The binder, a nanobody, covers a surface of the Planctomycetota UPF0235 protein RAS1_40680 that is built from β-strands and their adjoining loops. Lysine and arginine side chains give this surface a basic character, and small hydrophobic patches lie among them.

Target sequence: MTLDCLQLTESPAGVEFQIKVVPGASRDRVAGVLGTALKIAVSAPPEAGKANAAIIELLAARLAVRRKDVEIVSGHTQARKRIRVAGVSAVEVRQRLRQSDG

Starting binder sequence: QVQLVESGGGLVQAGASLRLSCAASGSIFSSAFIEMGWYRQAPGKQRELVAAINTGNGNTNYADSVKGRFTISRDRAKNMVYLQMNSLKPEDTAVYYCNFEEFDDDYDYTSWGQGTQVTVSS

The two are predicted to dock like this:
């Protein structure tokens, strides 16, 4: 998985990036990069509260942080969402996103 | 395939305005999500999103650094996307790229324009 175009922004609050949520998947997964955003596939619609909870759980697991360290900063009801993850650097985020079984 | 042609870049003084245009041509699949937008890249920096518009529902997204100054819009009949850039600052200097993305669970298509230079002098 190539992450060259994924835009990550570091700040004192953590690492911020955008995701694009694609509904209708058979399971929730990190599915690559679209533009400068991380593509995330989910089984629920992107506007549903279940989709947001699934996204937080998926990213927390993938980035090896706690659920409370993952925040949806904006776009709660839209496919394009802004995410902030506390407790990691941009380098760690890229490394952990590259570590995939598929 | 979707081909993108940008225009409207140039050299201006701080505080000026520019309007970028992007013409899209080619085949578009109506059943997928379609997002068009503008990205920019200054030398030595990552390419960053400036503004995006979802062609289905019209939702827009802006980088924090341009909110209130830039406006993205579209003309569906002409397959055009515009970026109105007001109150330009030297830090807006970059190559601006039009982007087209068409995607769903099992399909991705991404196209980039060649870029148009915007230079804002102090």
């Amino acid at each position: 998985m190539t992450l060259d175009c994924l835009q990550l922004t570091e700040s004192p609050a953590g690492v911020e990036f955008q995701i694009k949520v694609v509904p209708g998947a058979s399971r929730d997964r990190v599915a690559g990069v679209l533009g400068t955003a991380l593509k995330i596939a989910v089984s629920a619609p992107p506007e549903a509260g279940k989709a947001n909870a699934a996204i937080i759980e998926l990213l927390a697991a993938r980035l090896a942080v706690r659920r409370k360290d993952v925040e949806i900063v904006s776009g709660h009801t839209q496919a394009r969402k802004r995410i902030r993850v506390a407790g990691v650097s941009a380098v760690e985020v890229r490394q952990r996103l590259r570590q995939s079984d598929g | 395939q979707v081909q993108l042609v940008e225009s409207g870049g140039g050299l201006v003084q701080a505080g000026a305005s520019l309007r970028l245009s992007c013409a899209a041509s080619g085949s578009i699949f109506s059943s997928a999500f379609i997002e068009m937008g503008w990205y920019r890249q200054a030398p030595g920096k990552q390419r960053e999103l400036v503004a995006a518009i979802n062609t289905g529902n019209g939702n827009t997204n802006y980088a924090d650094s341009v909110k209130g100054r830039f406006t993205i819009s579209r003309d569906r009949a002409k397959n055009m996307v515009y970026l109105q850039m007001n109150s330009l600052k030297p830090e807006d200097t970059a190559v601006y790229y039009c982007n087209f993305e068409e995607f769903d669970d099992d399909y991705d298509y991404t196209s980039w324009g060649q870029g148009t230079q915007v230079t804002v002098s102090s």

Residues are numbered sequentially along each chain, without an antibody numbering scheme. All structures and outcomes are computational predictions, and none has been measured in the laboratory. Each variant is compared with the parent sequence, meaning the best design up to that point.

Against the target, the N61S variant is predicted to perform on par with the parent sequence. Binder N61, in CDR2, rests against target R80, whereas the shorter serine only grazes R80 and Q78. That packing appears to contribute little in this background, and the parent keeps N61.

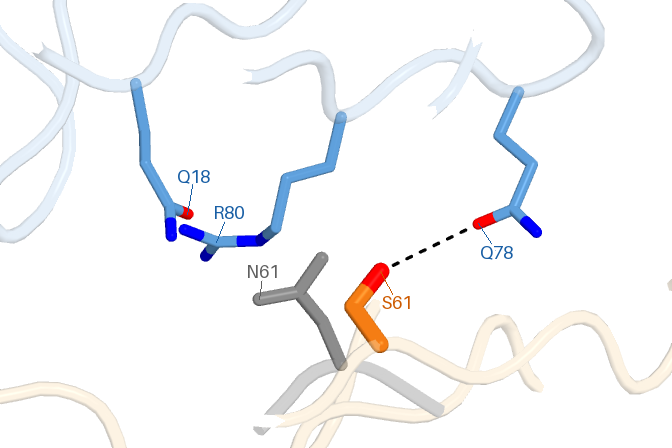
N61S near target Q18, Q78 and R80, with the old side chain in gray, the new one in orange and target residues in blue. Each close-up shows one of several predicted models, with close polar atoms joined by dashes; only those that persist from model to model count as bonds in the text.

With E101T in CDR3, predicted binding drops sharply. Binder E101 forms a salt bridge with target K20, lies against L34 and hydrogen-bonds to the backbone of G35. The variant cannot be placed on the target with confidence. Threonine is shorter and uncharged, so it probably cannot replace the glutamate's pairing with K20.

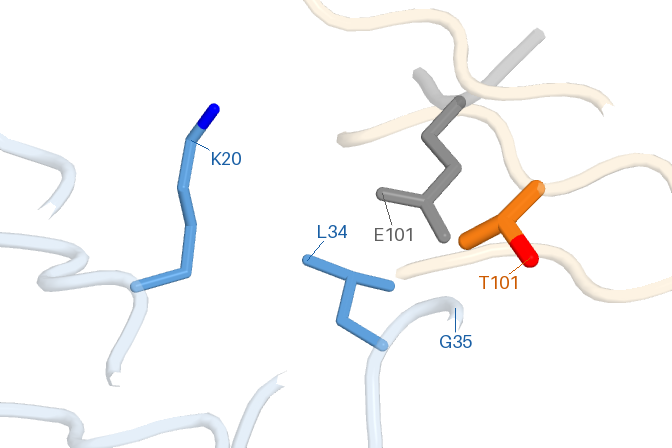
E101T with target K20, L34 and G35.

Given T110V, the binder will likely bind the target better. This CDR3 position only brushes target L34, before and after the mutation, so the contacts do not explain the gain. Valine has nearly the shape of threonine, with a methyl in place of the hydroxyl, and may better suit the edge of a hydrophobic patch. T110V enters the parent sequence.

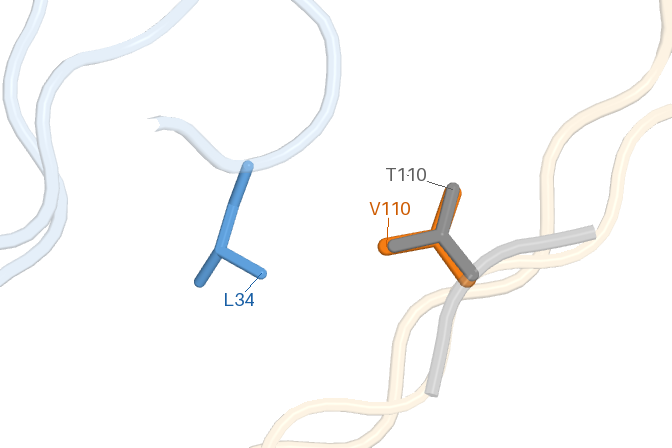
T110V beside target L34.

The E101V variant is predicted to perform far worse than the parent sequence, and it has no reliable bound model. Valine might complement target L34, but it offers neither a charge for K20 nor a side-chain acceptor for the G35 backbone. With both a polar and a nonpolar replacement faring poorly, the position appears to need the charge or reach of glutamate, or both.

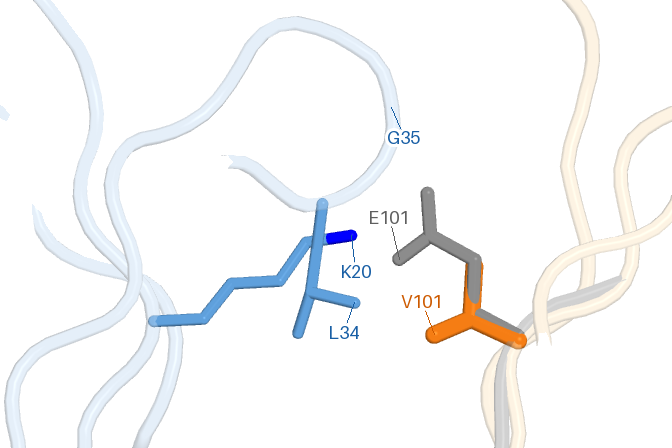
E101V with target K20, L34 and G35, the variant laid onto the earlier design's pose.

Introducing A52L into CDR2 lowers modelled binding severely. Binder A52 makes only slight contact with target R80, and the leucine variant yields no dependable complex. R80 is held by binder E35 and Y39, so a larger side chain nearby may crowd those interactions.

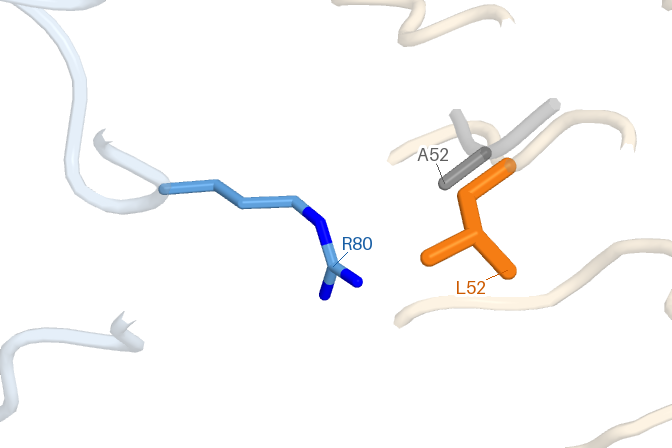
A52L beside target R80.

A binder carrying both I34Q and N59A is expected to bind the target better. Binder position 34, in CDR1, has no persistent target contact as either residue, and position 59, in CDR2, still lies against target Q78 as alanine. Nearby, binder N57 gains a hydrogen bond to Q78, while framework L49 loses its packing against R80. The smaller residue at 59 may let CDR2 settle around Q78, but neither mutation is tested alone. Both are carried forward.

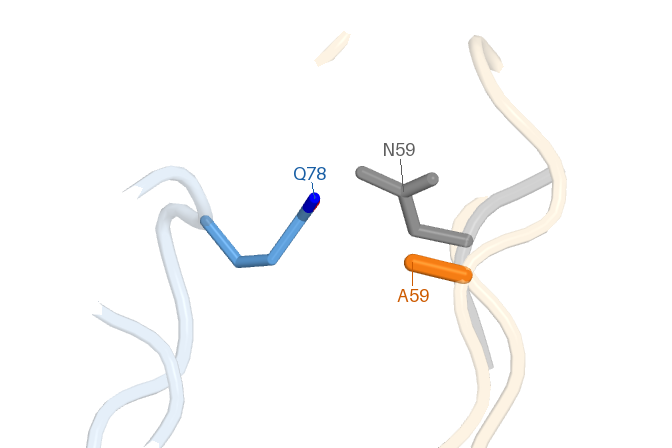
N59A with target Q78.

Against the target, the D108P variant is predicted to fall far below the parent sequence. Binder D108, in CDR3, now sits against target L34 and K39 and forms a salt bridge with K39. With proline, no trustworthy binding geometry emerges. The mutation removes the charge and constrains the backbone, and either change could disrupt the loop's fit.

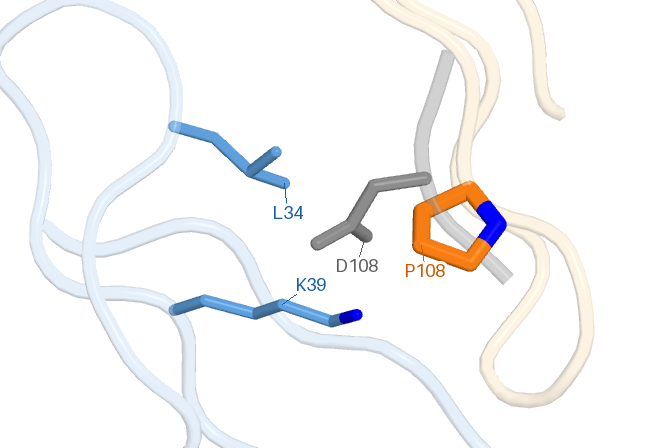
D108P with target L34 and K39.

When D105M and D108Q are made together, predicted binding goes down. Binder D105, also in CDR3, forms a salt bridge with target R29, hydrogen-bonds to the side chain and backbone of S26, and lies against A25. Its backbone also bonds to R29 and K39. Methionine merely rests on G24 and A25. Q108 stays against L34 and hydrogen-bonds to K39 and the V33 backbone, but cannot form a salt bridge. Binder L49 regains its packing against R80, yet the loss of acidic partners for R29 and K39 probably outweighs the new contacts.

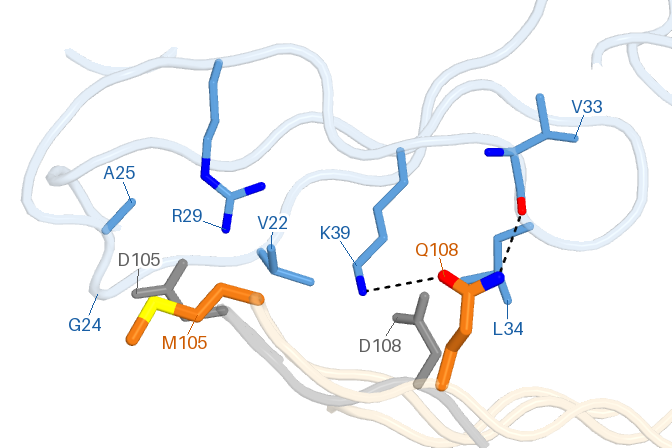
D105M and D108Q with target V22, G24, A25, R29, V33, L34 and K39.

With N61Y and D108Q, the binder will likely bind much more weakly. In the current parent, N61 hydrogen-bonds to target Q18 as well as lying against R80. Tyrosine keeps both contacts, packs against Q18 and adds a hydrogen bond to R82. Q108 again reaches L34 and the V33 backbone, but here loses K39 altogether. Binder N57 and A59 also disengage from Q78, and D105 loses its bond to the S26 backbone. The ring may displace CDR2 while the glutamine loosens CDR3, although their effects cannot be separated.

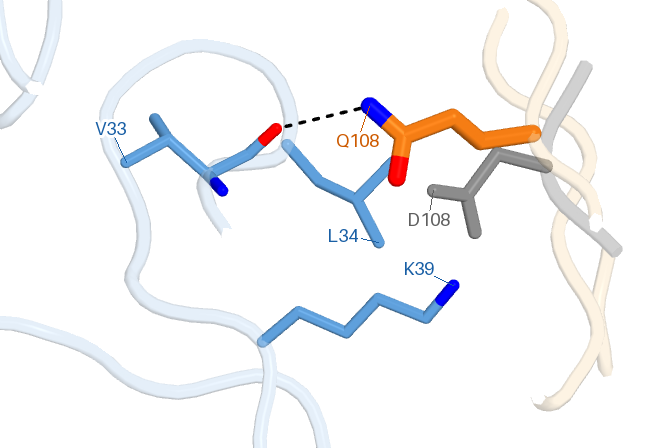
D108Q with target V33, L34 and K39.

The D104H variant is predicted to outperform the parent sequence. Both residues at this CDR3 position hydrogen-bond to target K39 through their backbone, so the direct contact is unchanged. Elsewhere, framework Q46 gains a hydrogen bond to the backbone of target D4, while binder D105 loses its backbone bond to K39 and binder D106 loses a salt bridge with R29. These exchanges do not clearly account for the improvement. D104H joins the parent sequence.

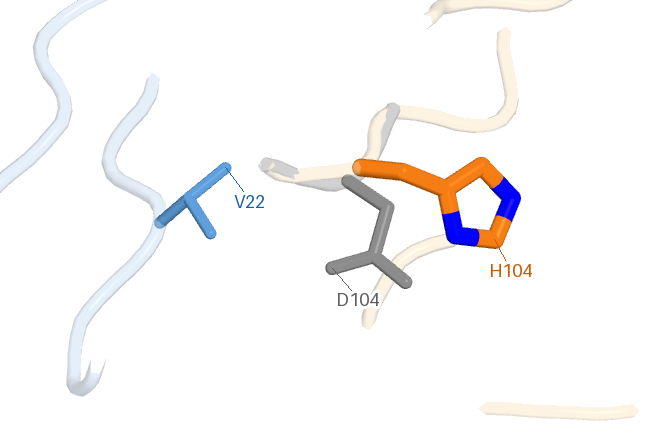
D104H near target V22.

Combining E35Q with D108P reduces predicted binding drastically and leaves no credible bound model. Binder E35, in CDR1, forms salt bridges with target K20 and R80, which neutral glutamine cannot do, and proline again removes the acid facing K39. Because D108P was already highly damaging alone, this variant does not reveal the cost of E35Q.

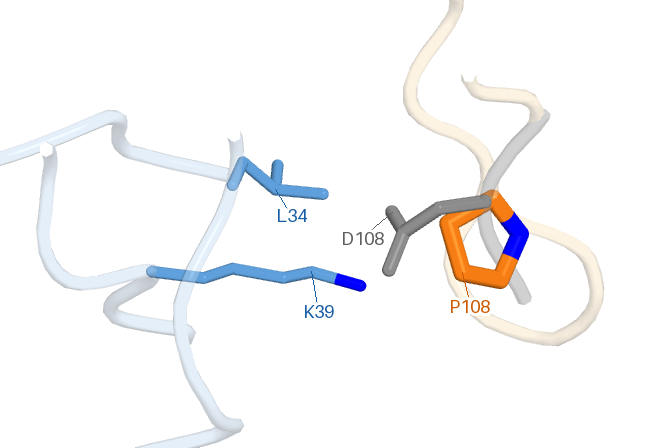
D108P with target L34 and K39, the variant laid onto the earlier design's pose.

Given A59R, the binder is expected to bind far less well. Arginine lies against target Q78 as alanine does, but the hydrogen bond from binder N57 to Q78 disappears. That bond is also absent in the earlier designs with asparagine at 59, which suggests that it benefits from a small neighbour. An added positive charge may also be unfavorable on this basic surface.

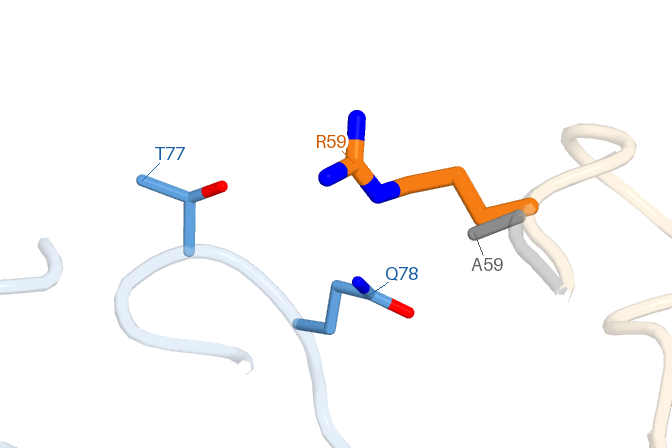
A59R with target T77 and Q78.

The variant with N57I and N61H is predicted to perform far worse than the parent sequence. Isoleucine cannot reproduce the hydrogen bond from N57 to target Q78 and makes no lasting target contact. Histidine lies against Q18 and R80 but lacks the hydrogen bond to Q18. The changes extend beyond CDR2, as binder L49 loses its backbone bond to Q7 and D105 loses its bonds to S26. This pattern suggests a general loosening, which cannot be assigned to either mutation.

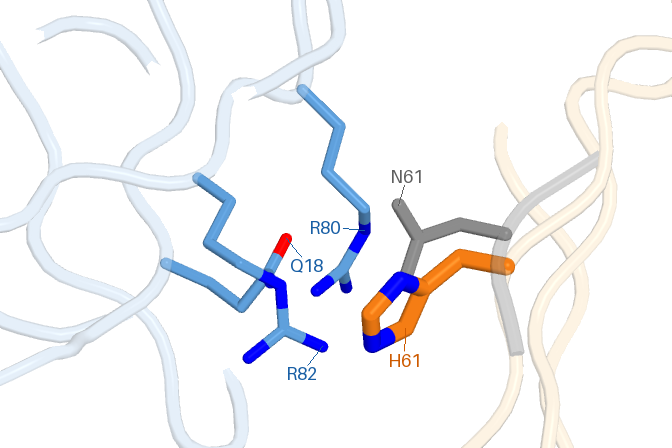
N61H with target Q18, R80 and R82.

If N57E and D105Y are introduced, modelled binding goes down. E57 gives up the hydrogen bond to target Q78 and finds no stable partner, so its charge is unused. Y105 lies on G24 and A25 and retains the backbone bond to R29, but loses the salt bridge and the bonds to S26. As with methionine, a bulky neutral residue seems a poor substitute for aspartate at this polar site, though both replacements come with a second mutation.

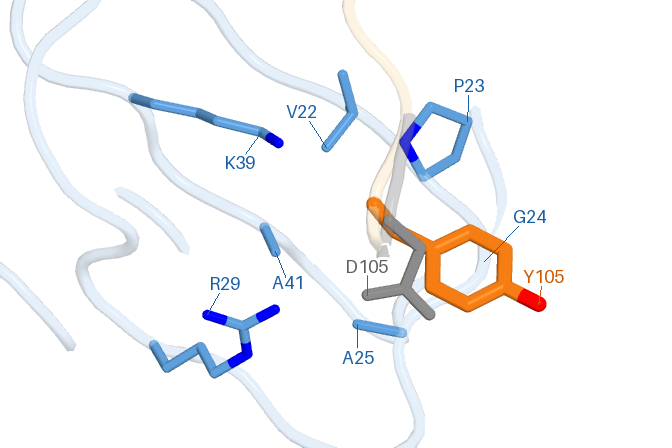
D105Y with target V22, P23, G24, A25, R29, K39 and A41.

With H104I, the binder will likely bind the target much less well. The backbone bond from position 104 to target K39 is lost, and the nanobody shifts on the target. Binder Y39 moves from T36 to L34, E101 gains a salt bridge with K39, and F103 reaches A25, while the bonds from L49 to Q7 and from N57 to Q78 break. Isoleucine branches at the β-carbon, next to the backbone, and may disfavor the loop conformation that presents this position to K39.

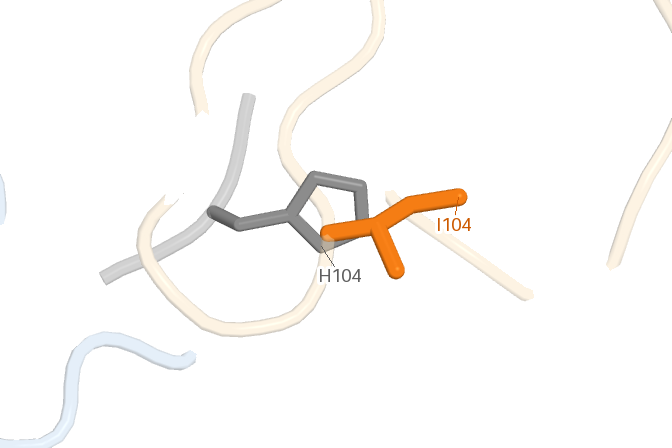
H104I, with the old binder laid onto the new pose and no target residue close enough to be drawn.

Against the target, the H104L variant is predicted to match the parent sequence. Leucine preserves the backbone bond to target K39, while binder D105 regains its own backbone bond to K39 and D106 regains its salt bridge with R29. Leucine and isoleucine are similarly hydrophobic, so their different outcomes point to side-chain shape. Like histidine and aspartate, leucine is unbranched at the β-carbon. The parent retains H104.

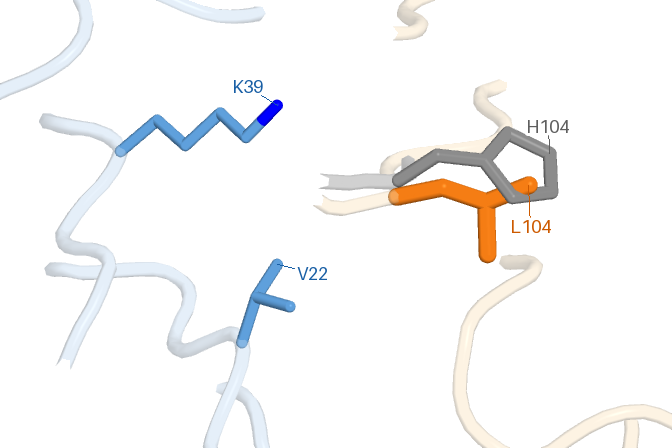
H104L with target V22 and K39.

Making D108Y causes a large fall in predicted binding. The aspartate's salt bridge with target K39 and its fit against L34 are at stake, and the tyrosine variant cannot be confidently positioned. Tyrosine lacks the backbone constraint of proline, so lost charge is the simplest explanation shared by all replacements here, with bulk possibly adding to the cost.

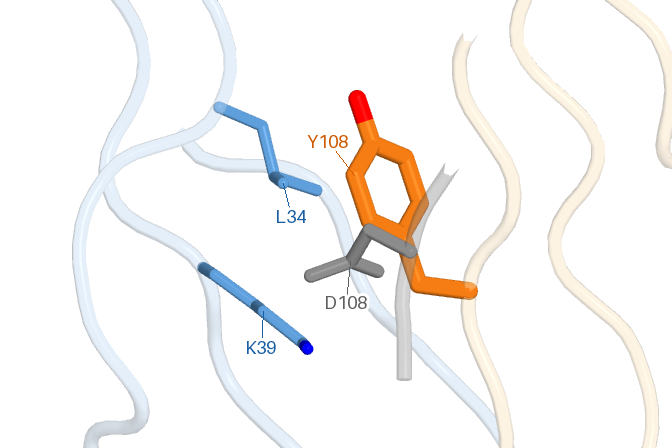
D108Y with target L34 and K39.

Given the reversion V110T, the binder is expected to bind the target far worse. The light contact with target L34 disappears. Binder Q46 loses its bond to the D4 backbone, and D105 loses its bonds to S26 while gaining a backbone bond to K39. The effect is larger than so marginal a contact would suggest, and may reflect a role for valine in positioning CDR3. The parent keeps V110.

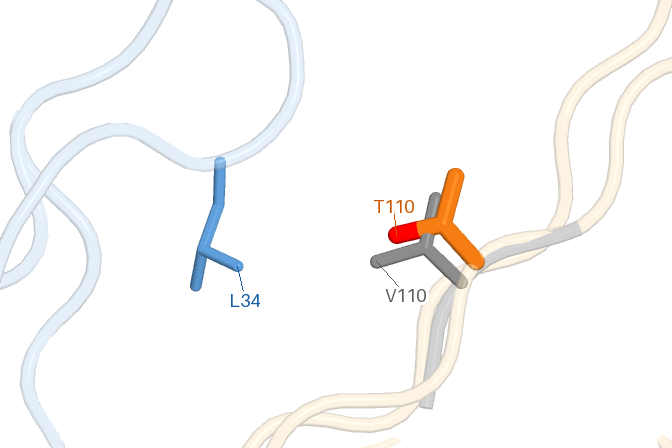
V110T beside target L34.

The best design overall carries I34Q, N59A, D104H and T110V. It is predicted to bind far better than the starting nanobody, and its interface is modelled with confidence.

Final binder sequence: QVQLVESGGGLVQAGASLRLSCAASGSIFSSAFQEMGWYRQAPGKQRELVAAINTGNGATNYADSVKGRFTISRDRAKNMVYLQMNSLKPEDTAVYYCNFEEFHDDYDYVSWGQGTQVTVSS

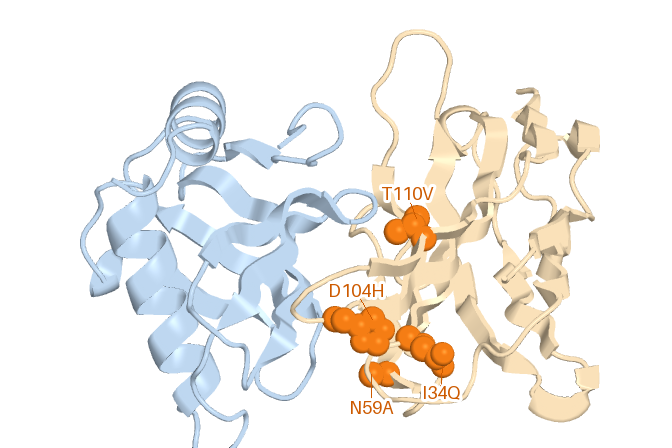
The final complex, with the target in pale blue, the binder in pale orange and side chains that differ from the start as orange spheres.

For this target, the predictions favor acidic side chains placed directly against its basic residues. The evidence is strongest for binder E101 at target K20 and binder D108 at K39. D105 at R29 and S26 is supported by paired mutations, while E35 at K20 and R80 and D64 at R82 are supported only by their modelled contacts. Aromatic residues, none of them varied, supply much of the packing: F33 on target P23, F103 on K20, L34 and A79, Y39 on G35 and T36, and W112 on G35.

Around target Q78, the predictions favor a hydrogen-bonding asparagine at binder position 57 and a small residue at 59. Near R80, they favor alanine at 52 and a compact polar residue at 61. In CDR3, they favor valine over threonine at 110, and histidine or leucine at 104, where the backbone engages K39. The changes to avoid are neutralizing the salt-bridging acids, adding bulk to CDR2 near Q78 and R80, and placing proline at 108 or isoleucine at 104.